Nanobody design against a GFA family protein from Hyphomicrobiales

This site on a Hyphomicrobiales GFA family protein is mostly loop, with methionines, prolines and aromatic rings lying among charged side chains and exposed backbone. The chemical problem for a nanobody is to cover the greasy parts without leaving polar groups buried and unpaired. All structures and effects described here come from computational prediction and may not reflect real binding.

Target sequence: MNQHAHLEGGCQCGAVRYRLTTQPRWVGHCHCRMCQKAHGAPLVSWVAVPSNSVVFTKGLLKYYRSSEKAERGFCPECGTPIACVPASRPGEAPSIDLALATFDDPRTFAPMMHVWCDSAMPWLPINDHLPRFGQGITADDAAE

Starting nanobody: EVQLVESGGGLVQAGGSLRLSCVASGINVRSAPLAWYRQPPGNERDWVATILFKYIKYADSVKGRFTVSRDNAKNTLYLQMNSLEPEDTATYYCWDQMFRIWGQGTLVTVSS

Residues are numbered sequentially along each chain, without an antibody numbering scheme. Each trial changes the running best, initially the starting nanobody, and is compared with it.

Trial 1. P33Y/Q97L changes a CDR1 proline resting on target M112 and a CDR3 glutamine that touches target L130 and hydrogen-bonds to the P111 backbone. Predicted binding is much weaker. The model cannot place the variant with confidence. Tyrosine may crowd M112, and leucine cannot make the side-chain hydrogen bond, but the two effects are not separated.

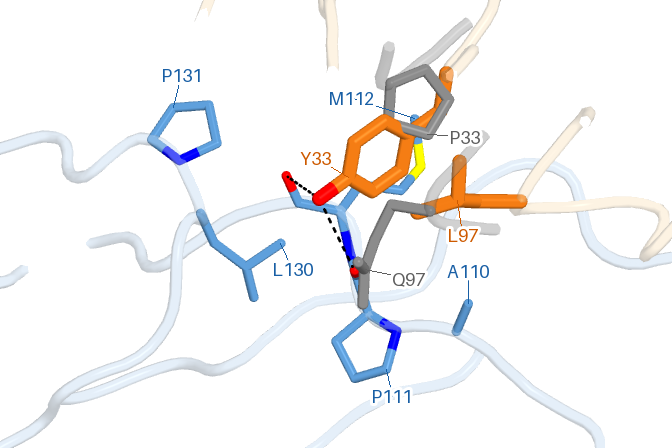
P33Y/Q97L near target P111, M112 and L130, with old side chains gray, new ones orange and target residues blue. In every panel, a dashed line is a polar contact in that particular model; the discussion ignores those that don't recur across predictions.

Trial 2. L52E puts a carboxylate in CDR2, where leucine lies against target M112, M113 and P131. The predicted effect is strongly negative, and no reliable binding mode emerges. These nonpolar neighbors probably offer a charge nothing in return for the water it sheds.

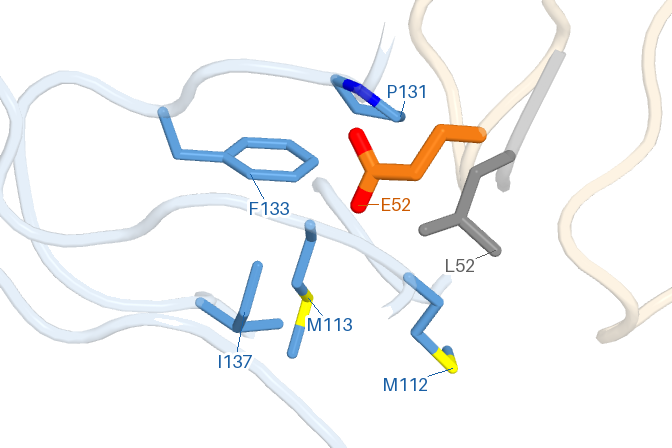
L52E with target M112, M113 and P131.

Trial 3. Y55F/R100G removes the hydroxyl from a CDR2 tyrosine touching target P131 and F133, and the side chain from a CDR3 arginine that meets target A110 and bonds to the R107 backbone. By the model, this variant is far less likely to bind. Its position is uncertain. Glycine may cost both contact and loop rigidity, though Y55F could contribute.

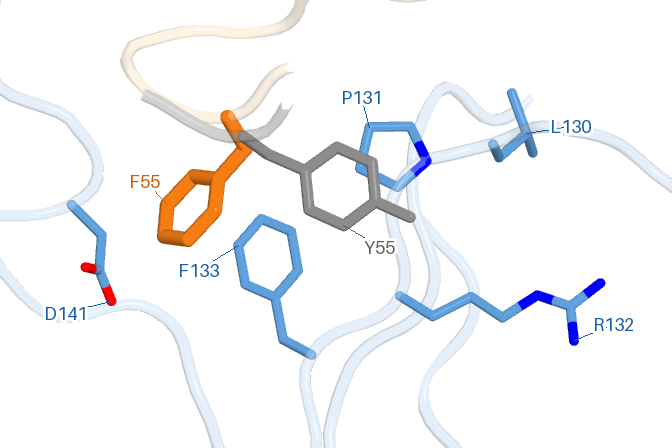
Y55F with target P131, R132 and F133.

Trial 4. Y55S replaces the ring against target P131 and F133 with a small polar group. Predicted binding is probably weaker. Serine still reaches F133 but loses P131, suggesting that a larger side chain is needed to span both.

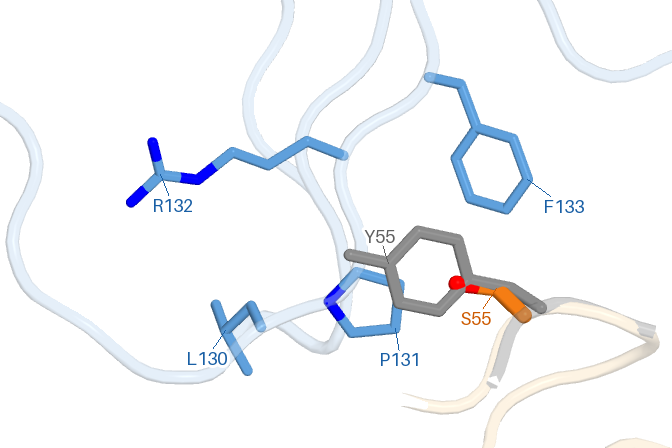
Y55S beside target P131 and F133.

Trial 5. M98L/R100Q changes the CDR3 methionine touching target P24 and the arginine that contacts target A110 and the R107 backbone. The predicted effect is positive, and the variant becomes the running best. Binder L98 now meets target V27 instead of P24, while Q100 keeps A110 without the R107 bond. Leucine may fit more snugly, or removing a positive charge near R107 may help; neither change is tested alone.

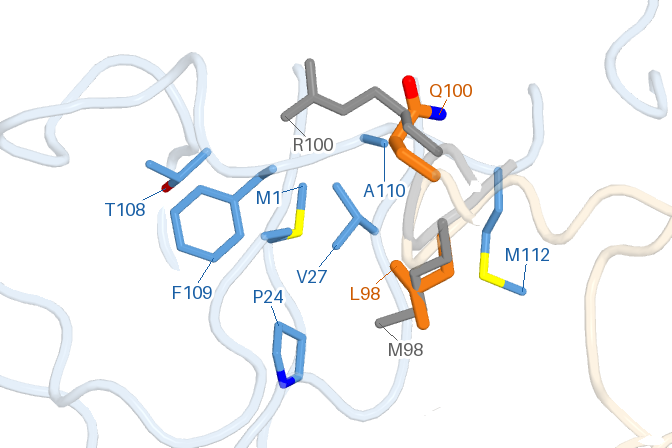
M98L/R100Q with target P24, V27, F109 and A110.

Trial 6. F53V/Y55Q replaces two CDR2 rings, the first lying on target D141 and A142, the second on P131 and F133. Binding is predicted to be much weaker, with no dependable placement. Losing both rings plausibly leaves too little nonpolar surface to seat the loop.

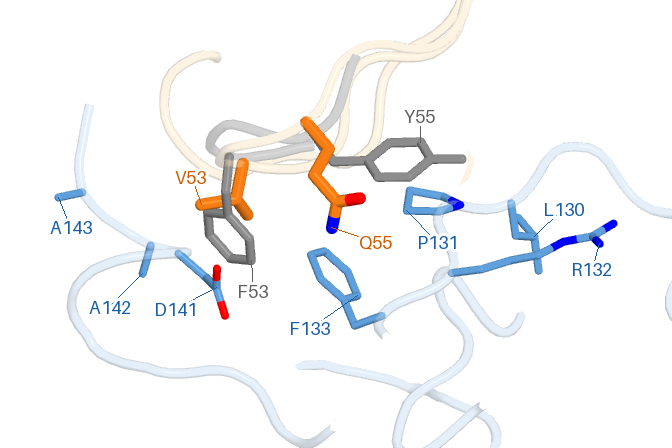
F53V/Y55Q with target P131, F133, D141 and A142.

Trial 7. L52W/Y55W enlarges the leucine against target M112, M113 and P131 and the tyrosine against P131 and F133. Predicted binding is about the same, so the running best stands. Both tryptophans keep those partners, with W52 adding target F133 and I137 and W55 adding L130, while binder T50 loses P131. There seems to be room for bulk, but the added contact brings no net benefit.

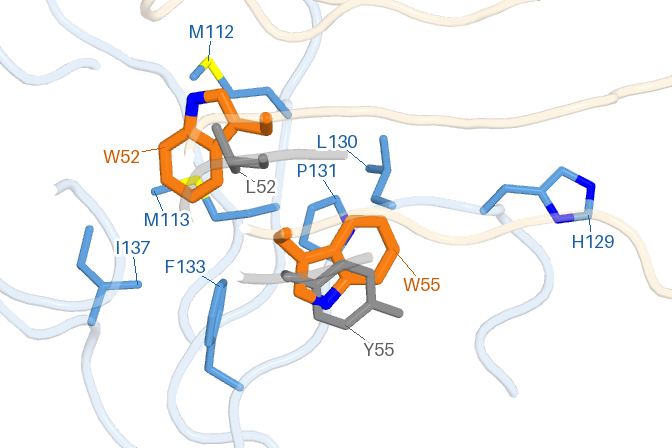
L52W/Y55W among target M112, M113, L130, P131, F133 and I137.

Trial 8. Q97W replaces the glutamine that bonds to the target P111 backbone and, in the running best, touches M112 and L130. The model finds this variant far less likely to bind and settles on no convincing complex. As with leucine in trial 1, the likely problem is that a hydrophobic replacement cannot reproduce glutamine's shape and amide hydrogen bond.

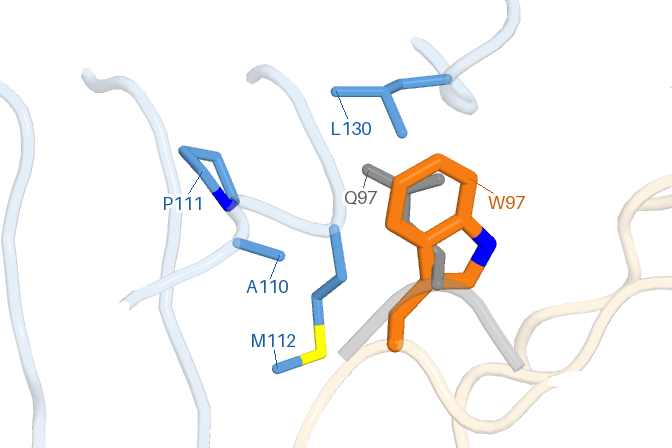
Q97W near target P111, M112 and L130.

Trial 9. F53I/Y55K puts isoleucine in place of the ring on target D141 and A142, and lysine in place of the ring on P131 and F133. The predicted effect is large and negative. The binding mode is unresolved. Lysine may be a poor match for a nonpolar patch adjoining target R132, and isoleucine's branch near the backbone may strain the loop; either could be responsible.

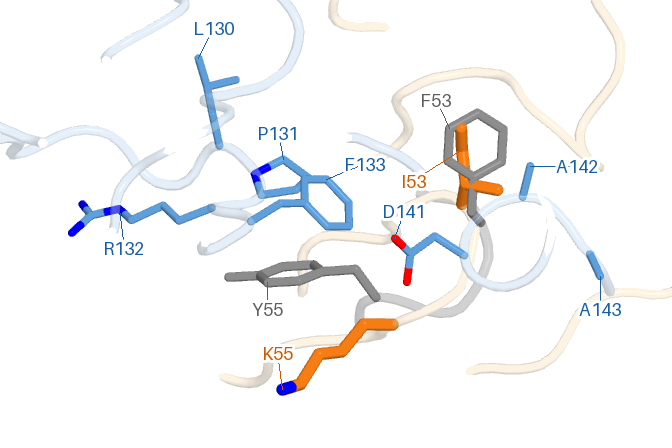
F53I/Y55K with target P131, R132, F133, D141 and A142.

Trial 10. R30M/T50D changes a CDR1 arginine touching target E144 and a CDR2 threonine that contacts target P131 and bonds to the H129 backbone. Predicted binding is far weaker, and the nanobody cannot be positioned reliably. Aspartate is a poor substitute for a hydroxyl that can donate a hydrogen bond, and methionine gives up a positive charge near E144. Both are plausible causes.

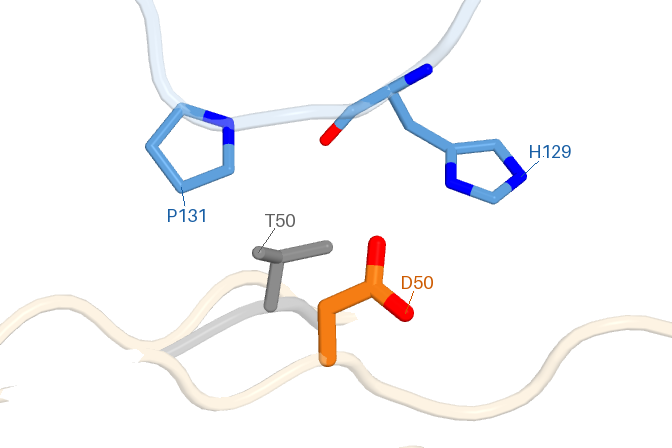
T50D beside target H129 and P131.

Trial 11. S31T adds a methyl group to a CDR1 serine that only grazes target M112. The predicted effect is neutral, and the change is not kept. Threonine makes no consistent contact with the target, which may explain why it matters little. Elsewhere, binder L98 gains target F109.

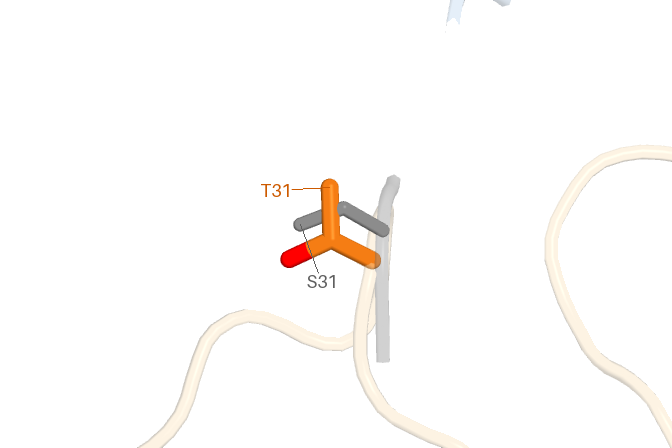
S31T, with no target residue close enough to be drawn.

Trial 12. L52A shortens the leucine that covers target M112, M113 and P131. The variant is much less likely to bind, by the model, and lacks a well-defined position. Taken with the glutamate and tryptophan variants, this suggests that the patch needs a side chain both nonpolar and large enough to fill it.

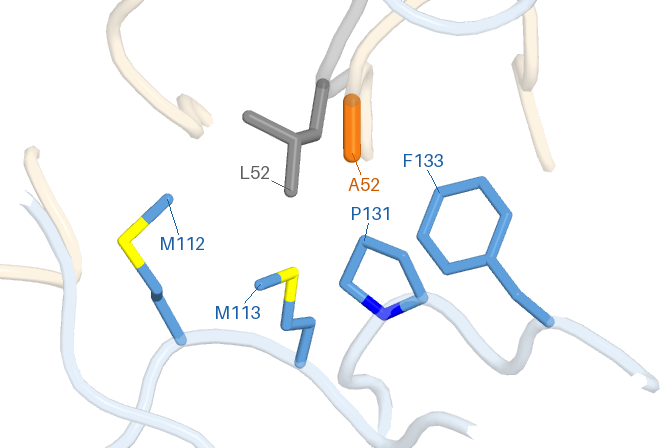
L52A with target M112, M113 and P131.

Trial 13. S31N/P33A changes the serine at the fringe of target M112 and the proline resting on it. Predicted binding is much stronger, and both changes join the running best. N31 still only brushes M112, A33 keeps the proline's contact, and binder L98 gains target F109. That gain also appears in the neutral trial 11, so the contacts do not explain the result. Removing proline may let the binder backbone relax, but N31 could equally matter.

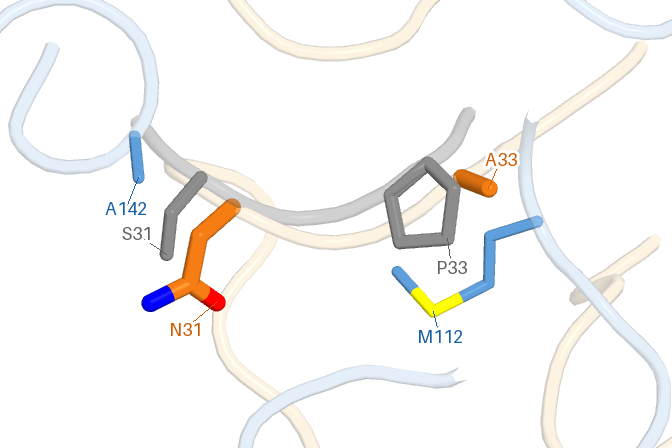
S31N/P33A near target M112 and A142.

Trial 14. F53L swaps the ring on target D141 and A142 for a smaller aliphatic side chain. The model makes this variant more likely to bind, and it becomes the running best. L53 keeps both contacts and adds target W26, which binder L52 now also reaches, while binder K54 gains a hydrogen bond to the target D140 backbone. Leucine probably lets CDR2 settle closer. Valine and isoleucine were tried only alongside changes at Y55, so their own effects are unknown.

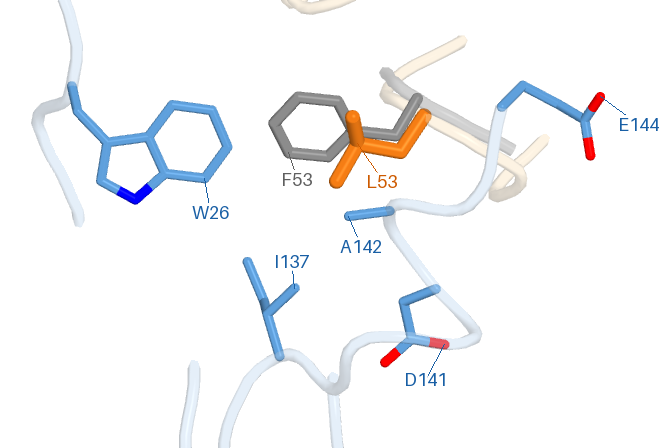
F53L with target W26, D141 and A142.

Trial 15. L98F enlarges a CDR3 leucine that now touches target R25, V27, F109 and M112 and shares a backbone hydrogen bond with A110. The predicted effect is strongly negative. F98 keeps R25, V27 and M112 but loses F109 and the A110 bond. Binder F99 trades target F109 for R25, Q100 loses a bond it had regained to the R107 backbone, and Y55 picks up R132. The ring appears to push CDR3 away from the target's R107–A110 stretch.

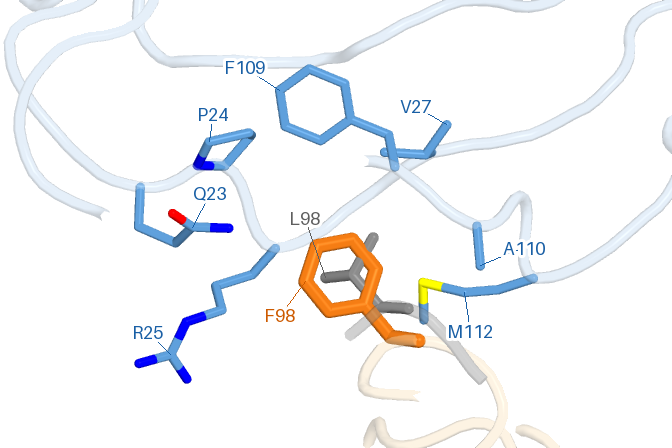
L98F with target R25, V27, F109, A110 and M112.

Trial 16. Y55F/L98F changes the tyrosine on target P131 and F133 together with the leucine seated among R25, V27, F109 and M112. Predicted binding is much weaker. F55 retains the tyrosine's contacts and binder K54 gains contact with target D140. F98 touches P24, V27 and M112, but CDR3 again loses F109 and its bonds to A110 and R107. L98F alone is enough to cause a large drop, so little can be concluded about Y55F.

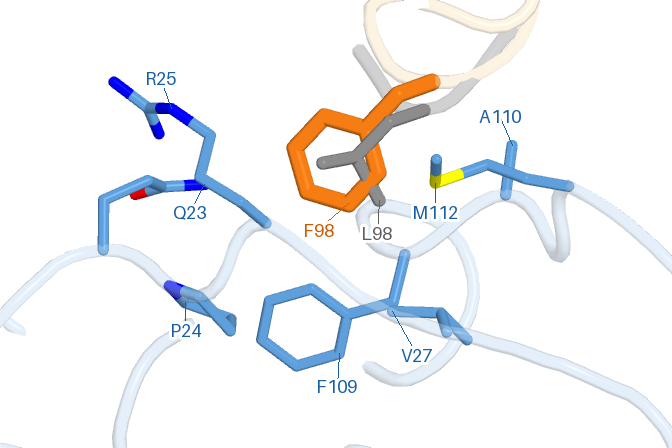
L98F with target P24, V27, F109, A110 and M112.

The overall best is the design from trial 14, carrying S31N/P33A/F53L/M98L/R100Q. Its predicted binding is much stronger than that of the starting nanobody, and its interface is modelled with confidence.

Final nanobody: EVQLVESGGGLVQAGGSLRLSCVASGINVRNAALAWYRQPPGNERDWVATILLKYIKYADSVKGRFTVSRDNAKNTLYLQMNSLEPEDTATYYCWDQLFQIWGQGTLVTVSS

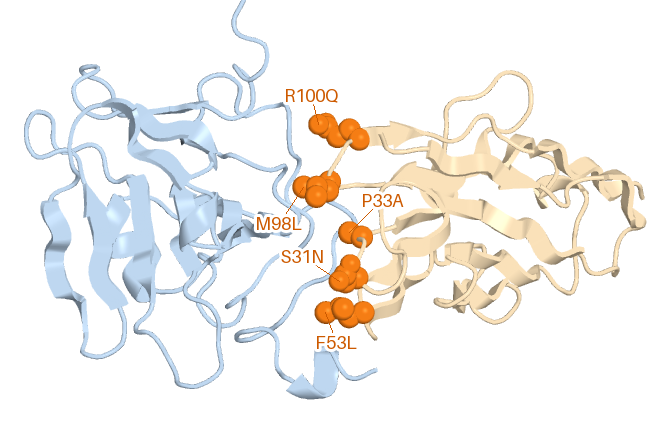
The final complex, with the target pale blue, the binder pale orange and side chains that differ from the start as orange spheres.

The predictions favor a binder that covers this target's nonpolar patches with well-sized side chains and pairs polar groups with its exposed backbone. In CDR2, that means a substantial hydrophobic residue at 52 against target M112, M113 and P131, leucine at 53 against W26, D141 and A142, and an aromatic ring at 55 across P131 and F133. In CDR3, they favor leucine at 98 between target V27, F109 and M112, and glutamine at 97 for the P111 backbone. Binder Q100, bonded to the target R107 and T108 backbone, and the N31/A33 pair are worth keeping, although each of these changes is supported only in combination.

Further modelled contacts, whose individual value is untested, join binder T50 to the target H129 backbone, R30 to the E144 backbone, and K54 to D140 through a salt bridge. The predictions argue against glutamate or alanine at binder position 52, tryptophan at 97, phenylalanine at 98 and probably serine at 55. Extra bulk at 52 and 55 together is tolerated but offers no predicted gain.